# Substitutions in a nanobody directed at ribosomal protein uS8

Target, small ribosomal subunit protein uS8: MSMSDPIADMLTRIRNAQQVDKTTVTMPASKLKVAIATVLKDEGYIDGYSVKGTQAKPELEITLKYYAGRPVIERIERVSRPGLRIYKGRTSIPQVMNGLGVAIVSTSRGVMTDRKARANGVGGEVLCYVA

Starting nanobody, numbered sequentially along the chain: DVQLVESGGGLVQAGGSLGLSCAASGTIFDVRLMGWYRQAPGKQREMVATSFVFRGPRYADSAKGRFTISRDNAKNTVYLQMNSLKPEDTAVYYCNYYARNSRGELEQYWGQGTQVTVSS

Co-folded model of the target and the binder:
Amino acid sequence: MSMSDPIADMLTRIRNAQQVDKTTVTMPASKLKVAIATVLKDEGYIDGYSVKGTQAKPELEITLKYYAGRPVIERIERVSRPGLRIYKGRTSIPQVMNGLGVAIVSTSRGVMTDRKARANGVGGEVLCYVA
Amino acid sequence: DVQLVESGGGLVQAGGSLGLSCAASGTIFDVRLMGWYRQAPGKQREMVATSFVFRGPRYADSAKGRFTISRDNAKNTVYLQMNSLKPEDTAVYYCNYYARNSRGELEQYWGQGTQVTVSS
């Protein structure tokens, strides 16, 4: 299958791994995937991540988080995609579930949550929603 | 079916302290989030503090250092300790739970609100 949207692939791998209660999920690493994983860790959605493998074939390994036998991540959805990129200015970034979830936004200052992007006065490409 | 009931609101002088609590009646489980929001007249409802079961709490900038959220998971009860209160903290305070109901559906629940009034 063509990897036309590596971020959609990342999110799908996470969902699939959670459905079968895997402890970890792996995927080809990239700077953007690592940045997304950092936000997920900082927000408490995953236990952690590491980058392994060789410089030629770096792999991102995410340690999934569960509570009471259920995945901590209830929803994780791709927003912007190669055929239809979604950008929002600093005042237009939507709240996810009235602020209970997060949007992960790629900004000129890095990849961050909707809350942090608004606090820094920046907008960007809305990569995904997580709740 | 599920009702959230806030308590502990009232009138307090600036610089004072007040403790809020919120308890759920009815059947809920898998409580992922418990939080406090507030709404002053003519303003939008804003998050004050959120307690997660899987990470440390989150506070609005206006609450950091003055307010402390805590929870009792066995009682499905969330607390907000408010210290060094200011007149601008005057608002109706609402508790909010993100939890599963008796049918297993993950939903957001709101309380009726409790008035906090801080006099100068």

All structures and binding effects described here are computed, not measured.

## R58L/Y98M

The R58L/Y98M mutant is predicted to bind better than the starting nanobody. In CDR2, Arg58 forms a salt bridge with target Glu43 but also lies against target Arg115. Leucine gives up the bridge and keeps the Arg115 contact, plausibly relieving charge repulsion. In CDR3, Met98 meets target Met97 and Leu100, as tyrosine does. Both substitutions are carried forward, although their contributions cannot be separated.

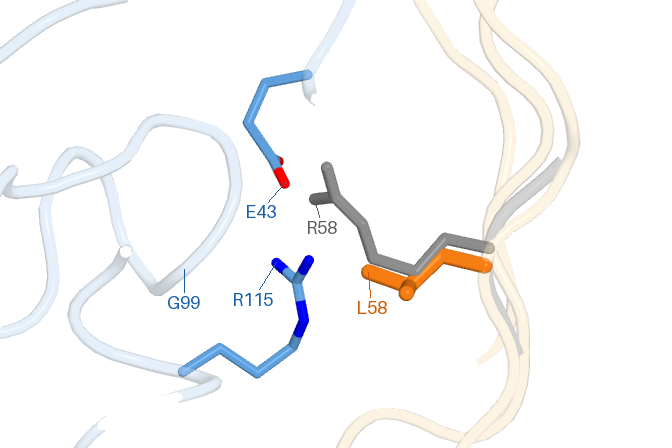
R58L beside target Glu43, Gly99 and Arg115, with the old side chain gray, the new one orange and target residues blue. Dashes in these pictures mark polar contacts in a single prediction; the description keeps to bonds found in a majority of the models.

## L33M/F54L

With L33M/F54L, the binder is expected to bind less tightly than the best design so far. Leu33 in CDR1 rests on target Leu100. Phe54 in CDR2 covers target Gly44, Tyr45 and Val72, and its backbone hydrogen-bonds to target Lys65. The mutant cannot be placed reliably, but leucine may fill that patch less well than a ring.

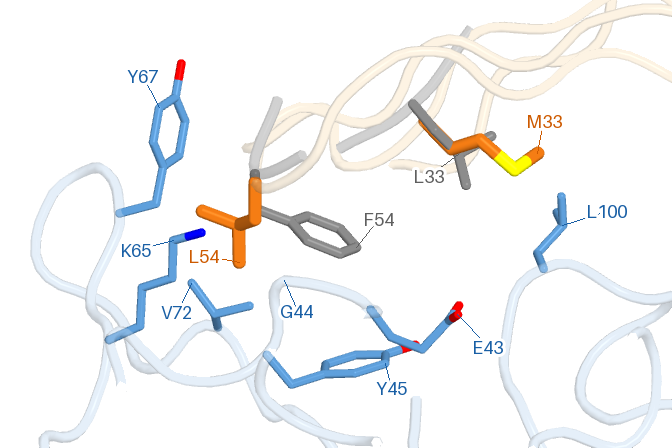
F54L and L33M, overlaid on the earlier pose, near target Tyr45, Val72 and Leu100.

## D30F/F54L

Carrying D30F/F54L, the nanobody binds less readily in the prediction. Phenylalanine cannot reproduce the salt bridge between CDR1 Asp30 and target Arg70, and the mutant's pose is uncertain. The recurrence of F54L casts suspicion on it without isolating its effect.

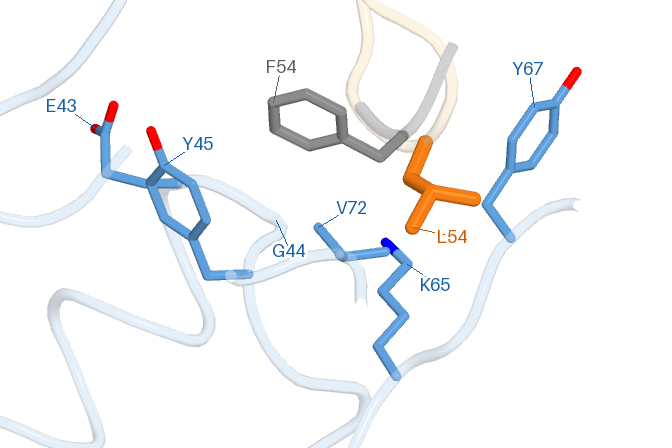
F54L, overlaid on the earlier pose, near target Gly44, Tyr45 and Val72.

## N96S/L106F

Predicted binding is impaired by N96S/L106F, both in CDR3. Asn96 only grazes target Leu100, while Leu106 lies against target Glu74. A bulkier ring might crowd that glutamate, though no dependable pose is available to show it.

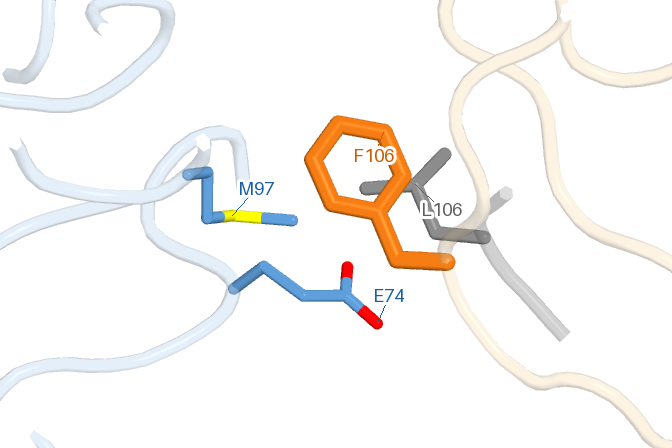
L106F, overlaid on the earlier pose, beside target Glu74 and Met97.

## V53S/L58D

With V53S/L58D, much weaker binding is expected. In CDR2, Val53 leans on target Tyr67 and Leu58 on target Arg115. Although aspartate could in principle pair with the arginine, no convincing complex emerges. The loss of two nonpolar contacts is a possible cause.

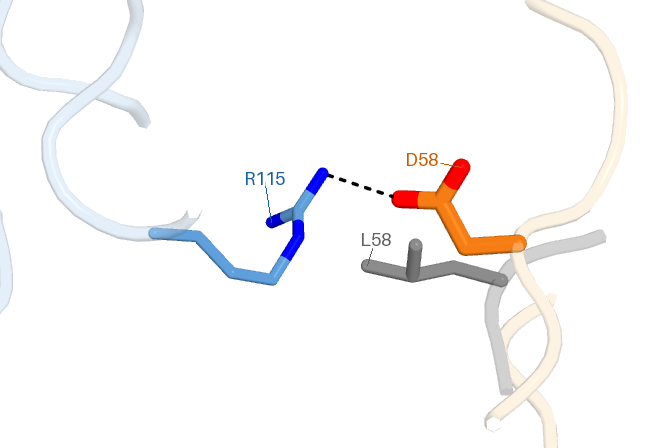
L58D beside target Arg115.

## F54W/L58N

The F54W/L58N mutant is modelled as binding far less readily, and its placement is unresolved. Tryptophan may be too large for the site Phe54 occupies over target Gly44, Tyr45 and Val72. Asparagine, meanwhile, offers the carbon chain of target Arg115 less nonpolar surface than leucine does.

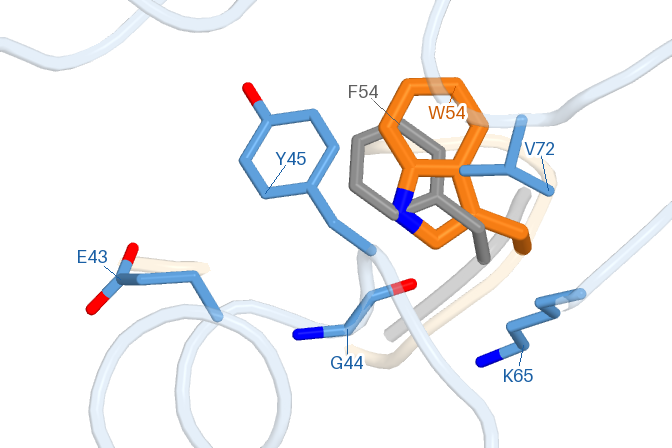
F54W near target Gly44, Tyr45 and Val72.

## R32W/M98T/Q108K

Computed binding is severely impaired by R32W/M98T/Q108K. Arg32 in CDR1 donates a hydrogen bond to the backbone of target Val72. In CDR3, Met98 contacts target Met97 and Leu100, and Gln108 hydrogen-bonds to target Asn98 and the Met97 backbone. All these interactions are put at risk together, and the uncertain pose cannot single out a cause.

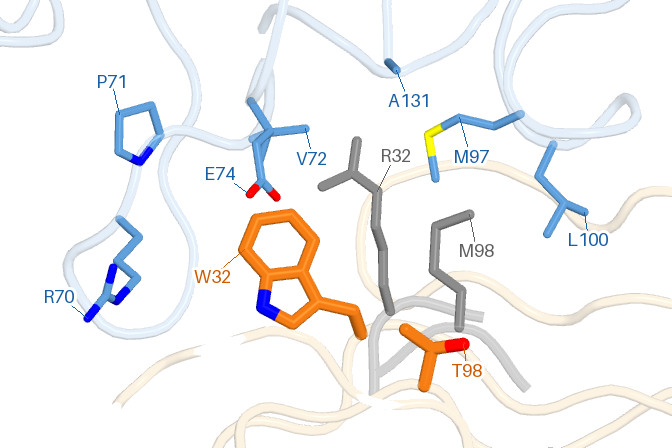
R32W and M98T near target Val72, Glu74, Met97 and Leu100.

## R32S/F54V

With R32S/F54V, the binder is expected to bind much less tightly. Both binder positions contact target Val72, and both side chains become shorter. No reliable pose results, but serine probably cannot reach the backbone as arginine does, and valine would cover less surface than phenylalanine.

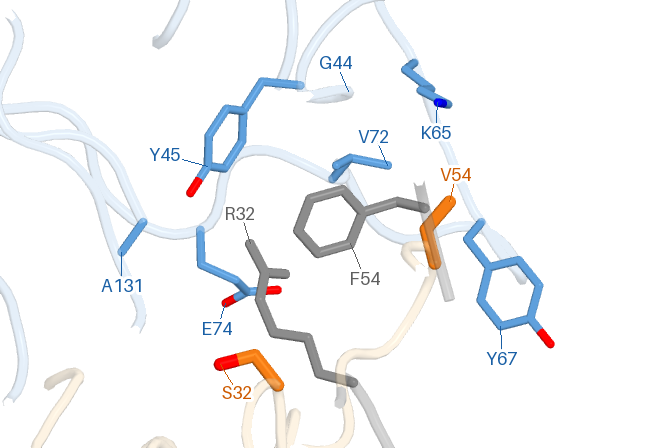
F54V and R32S near target Tyr45, Val72 and Glu74.

## V53L/R100A

Bearing V53L/R100A, the nanobody is predicted to engage the target far less readily. Arg100 in CDR3 lies against the like-charged target Arg70 but forms a salt bridge with target Glu74. Alanine removes both interactions, while Leu53 adds bulk where valine meets target Tyr67. The pose is uncertain, though the bridge may be worth more than the repulsion costs.

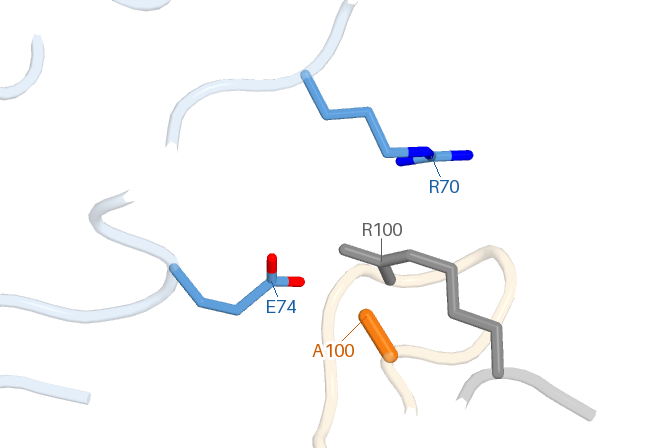
R100A, overlaid on the earlier pose, beside target Arg70 and Glu74.

## L33A/M98Y/Q108T

Predicted binding is greatly improved by L33A/M98Y/Q108T. Ala33 only brushes target Leu100, and the restored Tyr98 contacts target Met97 and Leu100, as methionine does. Thr108 loses the glutamine's hydrogen bonds and only skims the target.

Elsewhere, binder Arg32 gains packing and a salt bridge with target Glu74, although binder Asp30 also approaches that like charge. Smaller side chains may let CDR1 settle differently, but no single substitution can be credited. This mutant becomes the best design so far.

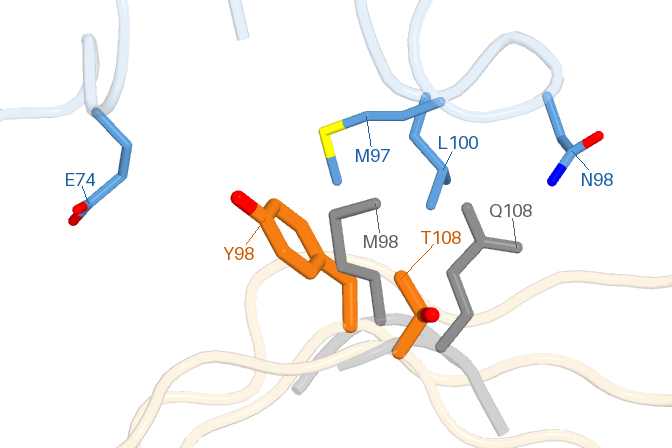
M98Y and Q108T near target Met97, Asn98 and Leu100.

## A33G/F54Y/T108P

With A33G/F54Y/T108P, binding is expected to be much weaker. Tyr54 preserves the phenylalanine's contacts, while Gly33 and Pro108 make no lasting contact with the target. Binder Arg32 stops packing against target Glu74, whereas binder Arg55 gains a hydrogen bond to the target Glu43 backbone and binder Trp110 meets target Asn98. These mixed changes do not explain so large a decline; glycine and proline may disturb the loops.

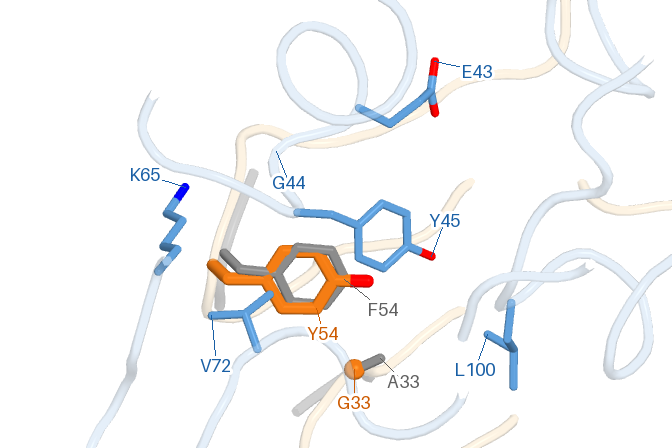
F54Y and A33G near target Tyr45, Val72 and Leu100.

## R55A/L58F

The R55A/L58F mutant binds far less readily in the model and has no trustworthy pose. Arg55 in CDR2 forms a salt bridge with target Glu43, despite lying near target Arg115. With Arg58 already replaced, alanine removes the remaining bridge to that glutamate. Phe58 may also be too bulky beside Arg115.

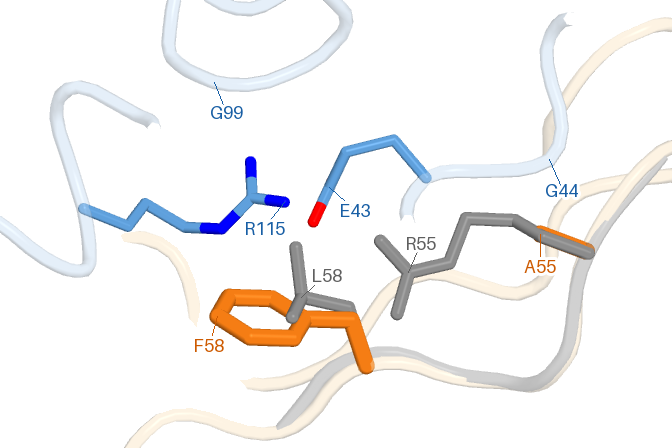
R55A and L58F, overlaid on the earlier pose, near target Glu43 and Arg115.

## L58I/N96W

Predicted binding is strongly impaired by L58I/N96W. Where Leu58 sits against target Arg115, isoleucine only grazes it and target Gly99, suggesting that side-chain shape matters. Trp96 makes fuller contact with target Leu100 than asparagine does, so added contact need not mean a better design.

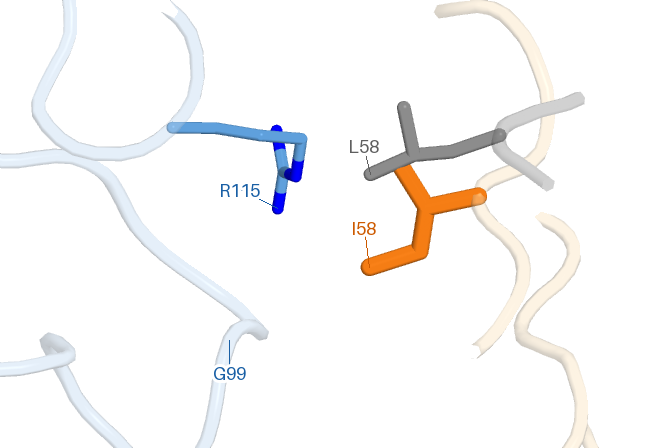
L58I beside target Gly99 and Arg115.

## D30E/F54W/R55F

With D30E/F54W/R55F, the binder is expected to bind far less tightly. Glu30 keeps the charge that pairs with target Arg70, but Phe55 cannot form a salt bridge with target Glu43, and Trp54 again enlarges the ring over target Val72. The complex is too uncertain to apportion the loss.

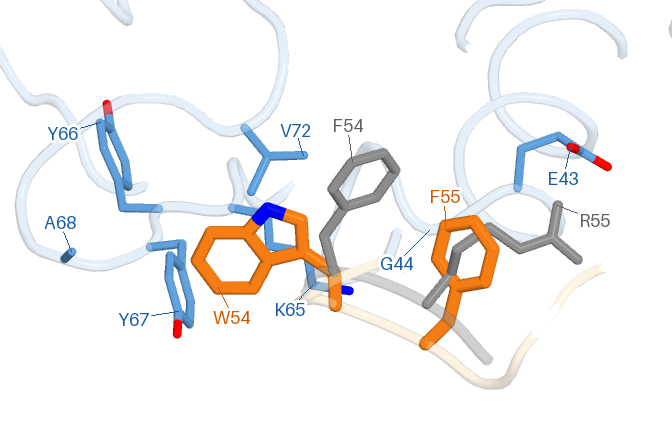
F54W and R55F, overlaid on the earlier pose, near target Glu43, Lys65 and Val72.

## F29R/T108Q

Carrying F29R/T108Q, the nanobody is predicted to bind more readily. The restored Gln108 hydrogen-bonds to target Asn98 and rests on target Leu100, where threonine makes only slight contact. Neither residue at CDR1 position 29 touches the target consistently, though binder Asp30 no longer lies close to target Glu74. The glutamine offers the more direct explanation, but an indirect effect of Arg29 is possible. Both are carried forward.

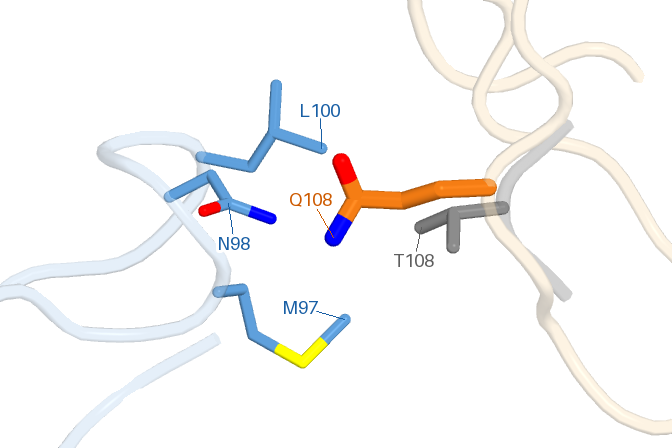
T108Q beside target Met97, Asn98 and Leu100.

## R32H/R55H/L58Q

Computed binding is greatly impaired by R32H/R55H/L58Q, and the pose is unreliable. Histidine is shorter than arginine and mostly neutral, so it probably sustains neither the contacts of Arg32 with target Val72 and Glu74 nor the bridge from Arg55 to target Glu43. Gln58 also puts a polar group where leucine meets target Arg115.

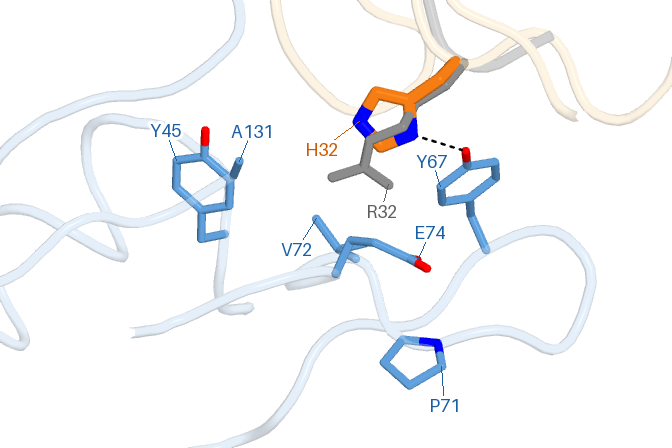
R32H near target Pro71, Val72 and Glu74.

## The resulting design and the target's preferences

The best design overall differs from the start by F29R/L33A/R58L. It is predicted to bind far better, with a confidently modelled interface.

Final nanobody: DVQLVESGGGLVQAGGSLGLSCAASGTIRDVRAMGWYRQAPGKQREMVATSFVFRGPLYADSAKGRFTISRDNAKNTVYLQMNSLKPEDTAVYYCNYYARNSRGELEQYWGQGTQVTVSS

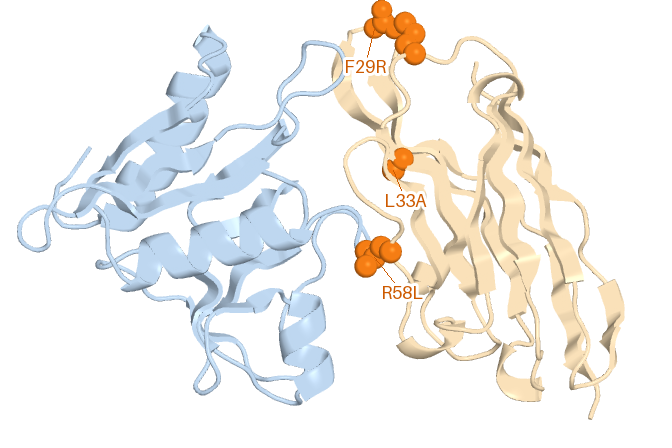
The final complex, with the target pale blue, the binder pale orange and side chains that differ from the start as orange spheres.

Because substitutions always come in groups, preferences at individual positions are inferences. The predictions favor complementary charges: binder Asp30 against target Arg70, binder Arg55 against target Glu43, and binder Arg100 against target Glu74. They also favor binder Arg32, which reaches the target Val72 backbone and Glu74.

Among nonpolar contacts, they favor binder Phe54 over target Gly44, Tyr45 and Val72, binder Val53 on target Tyr67, binder Leu58 on target Arg115, and binder Leu106 beside target Glu74. Around target Met97, Asn98 and Leu100, the preferred binder combination is a small Ala33, an aromatic Tyr98 and a hydrogen-bonding Gln108, supported by Tyr37 and Phe52.

The predictions argue against replacing binder Arg32, Arg55 or Arg100, changing the ring at position 54, or exchanging Leu58 for polar, aromatic or beta-branched residues. Every mutant containing such a change is predicted to bind less well than its parent.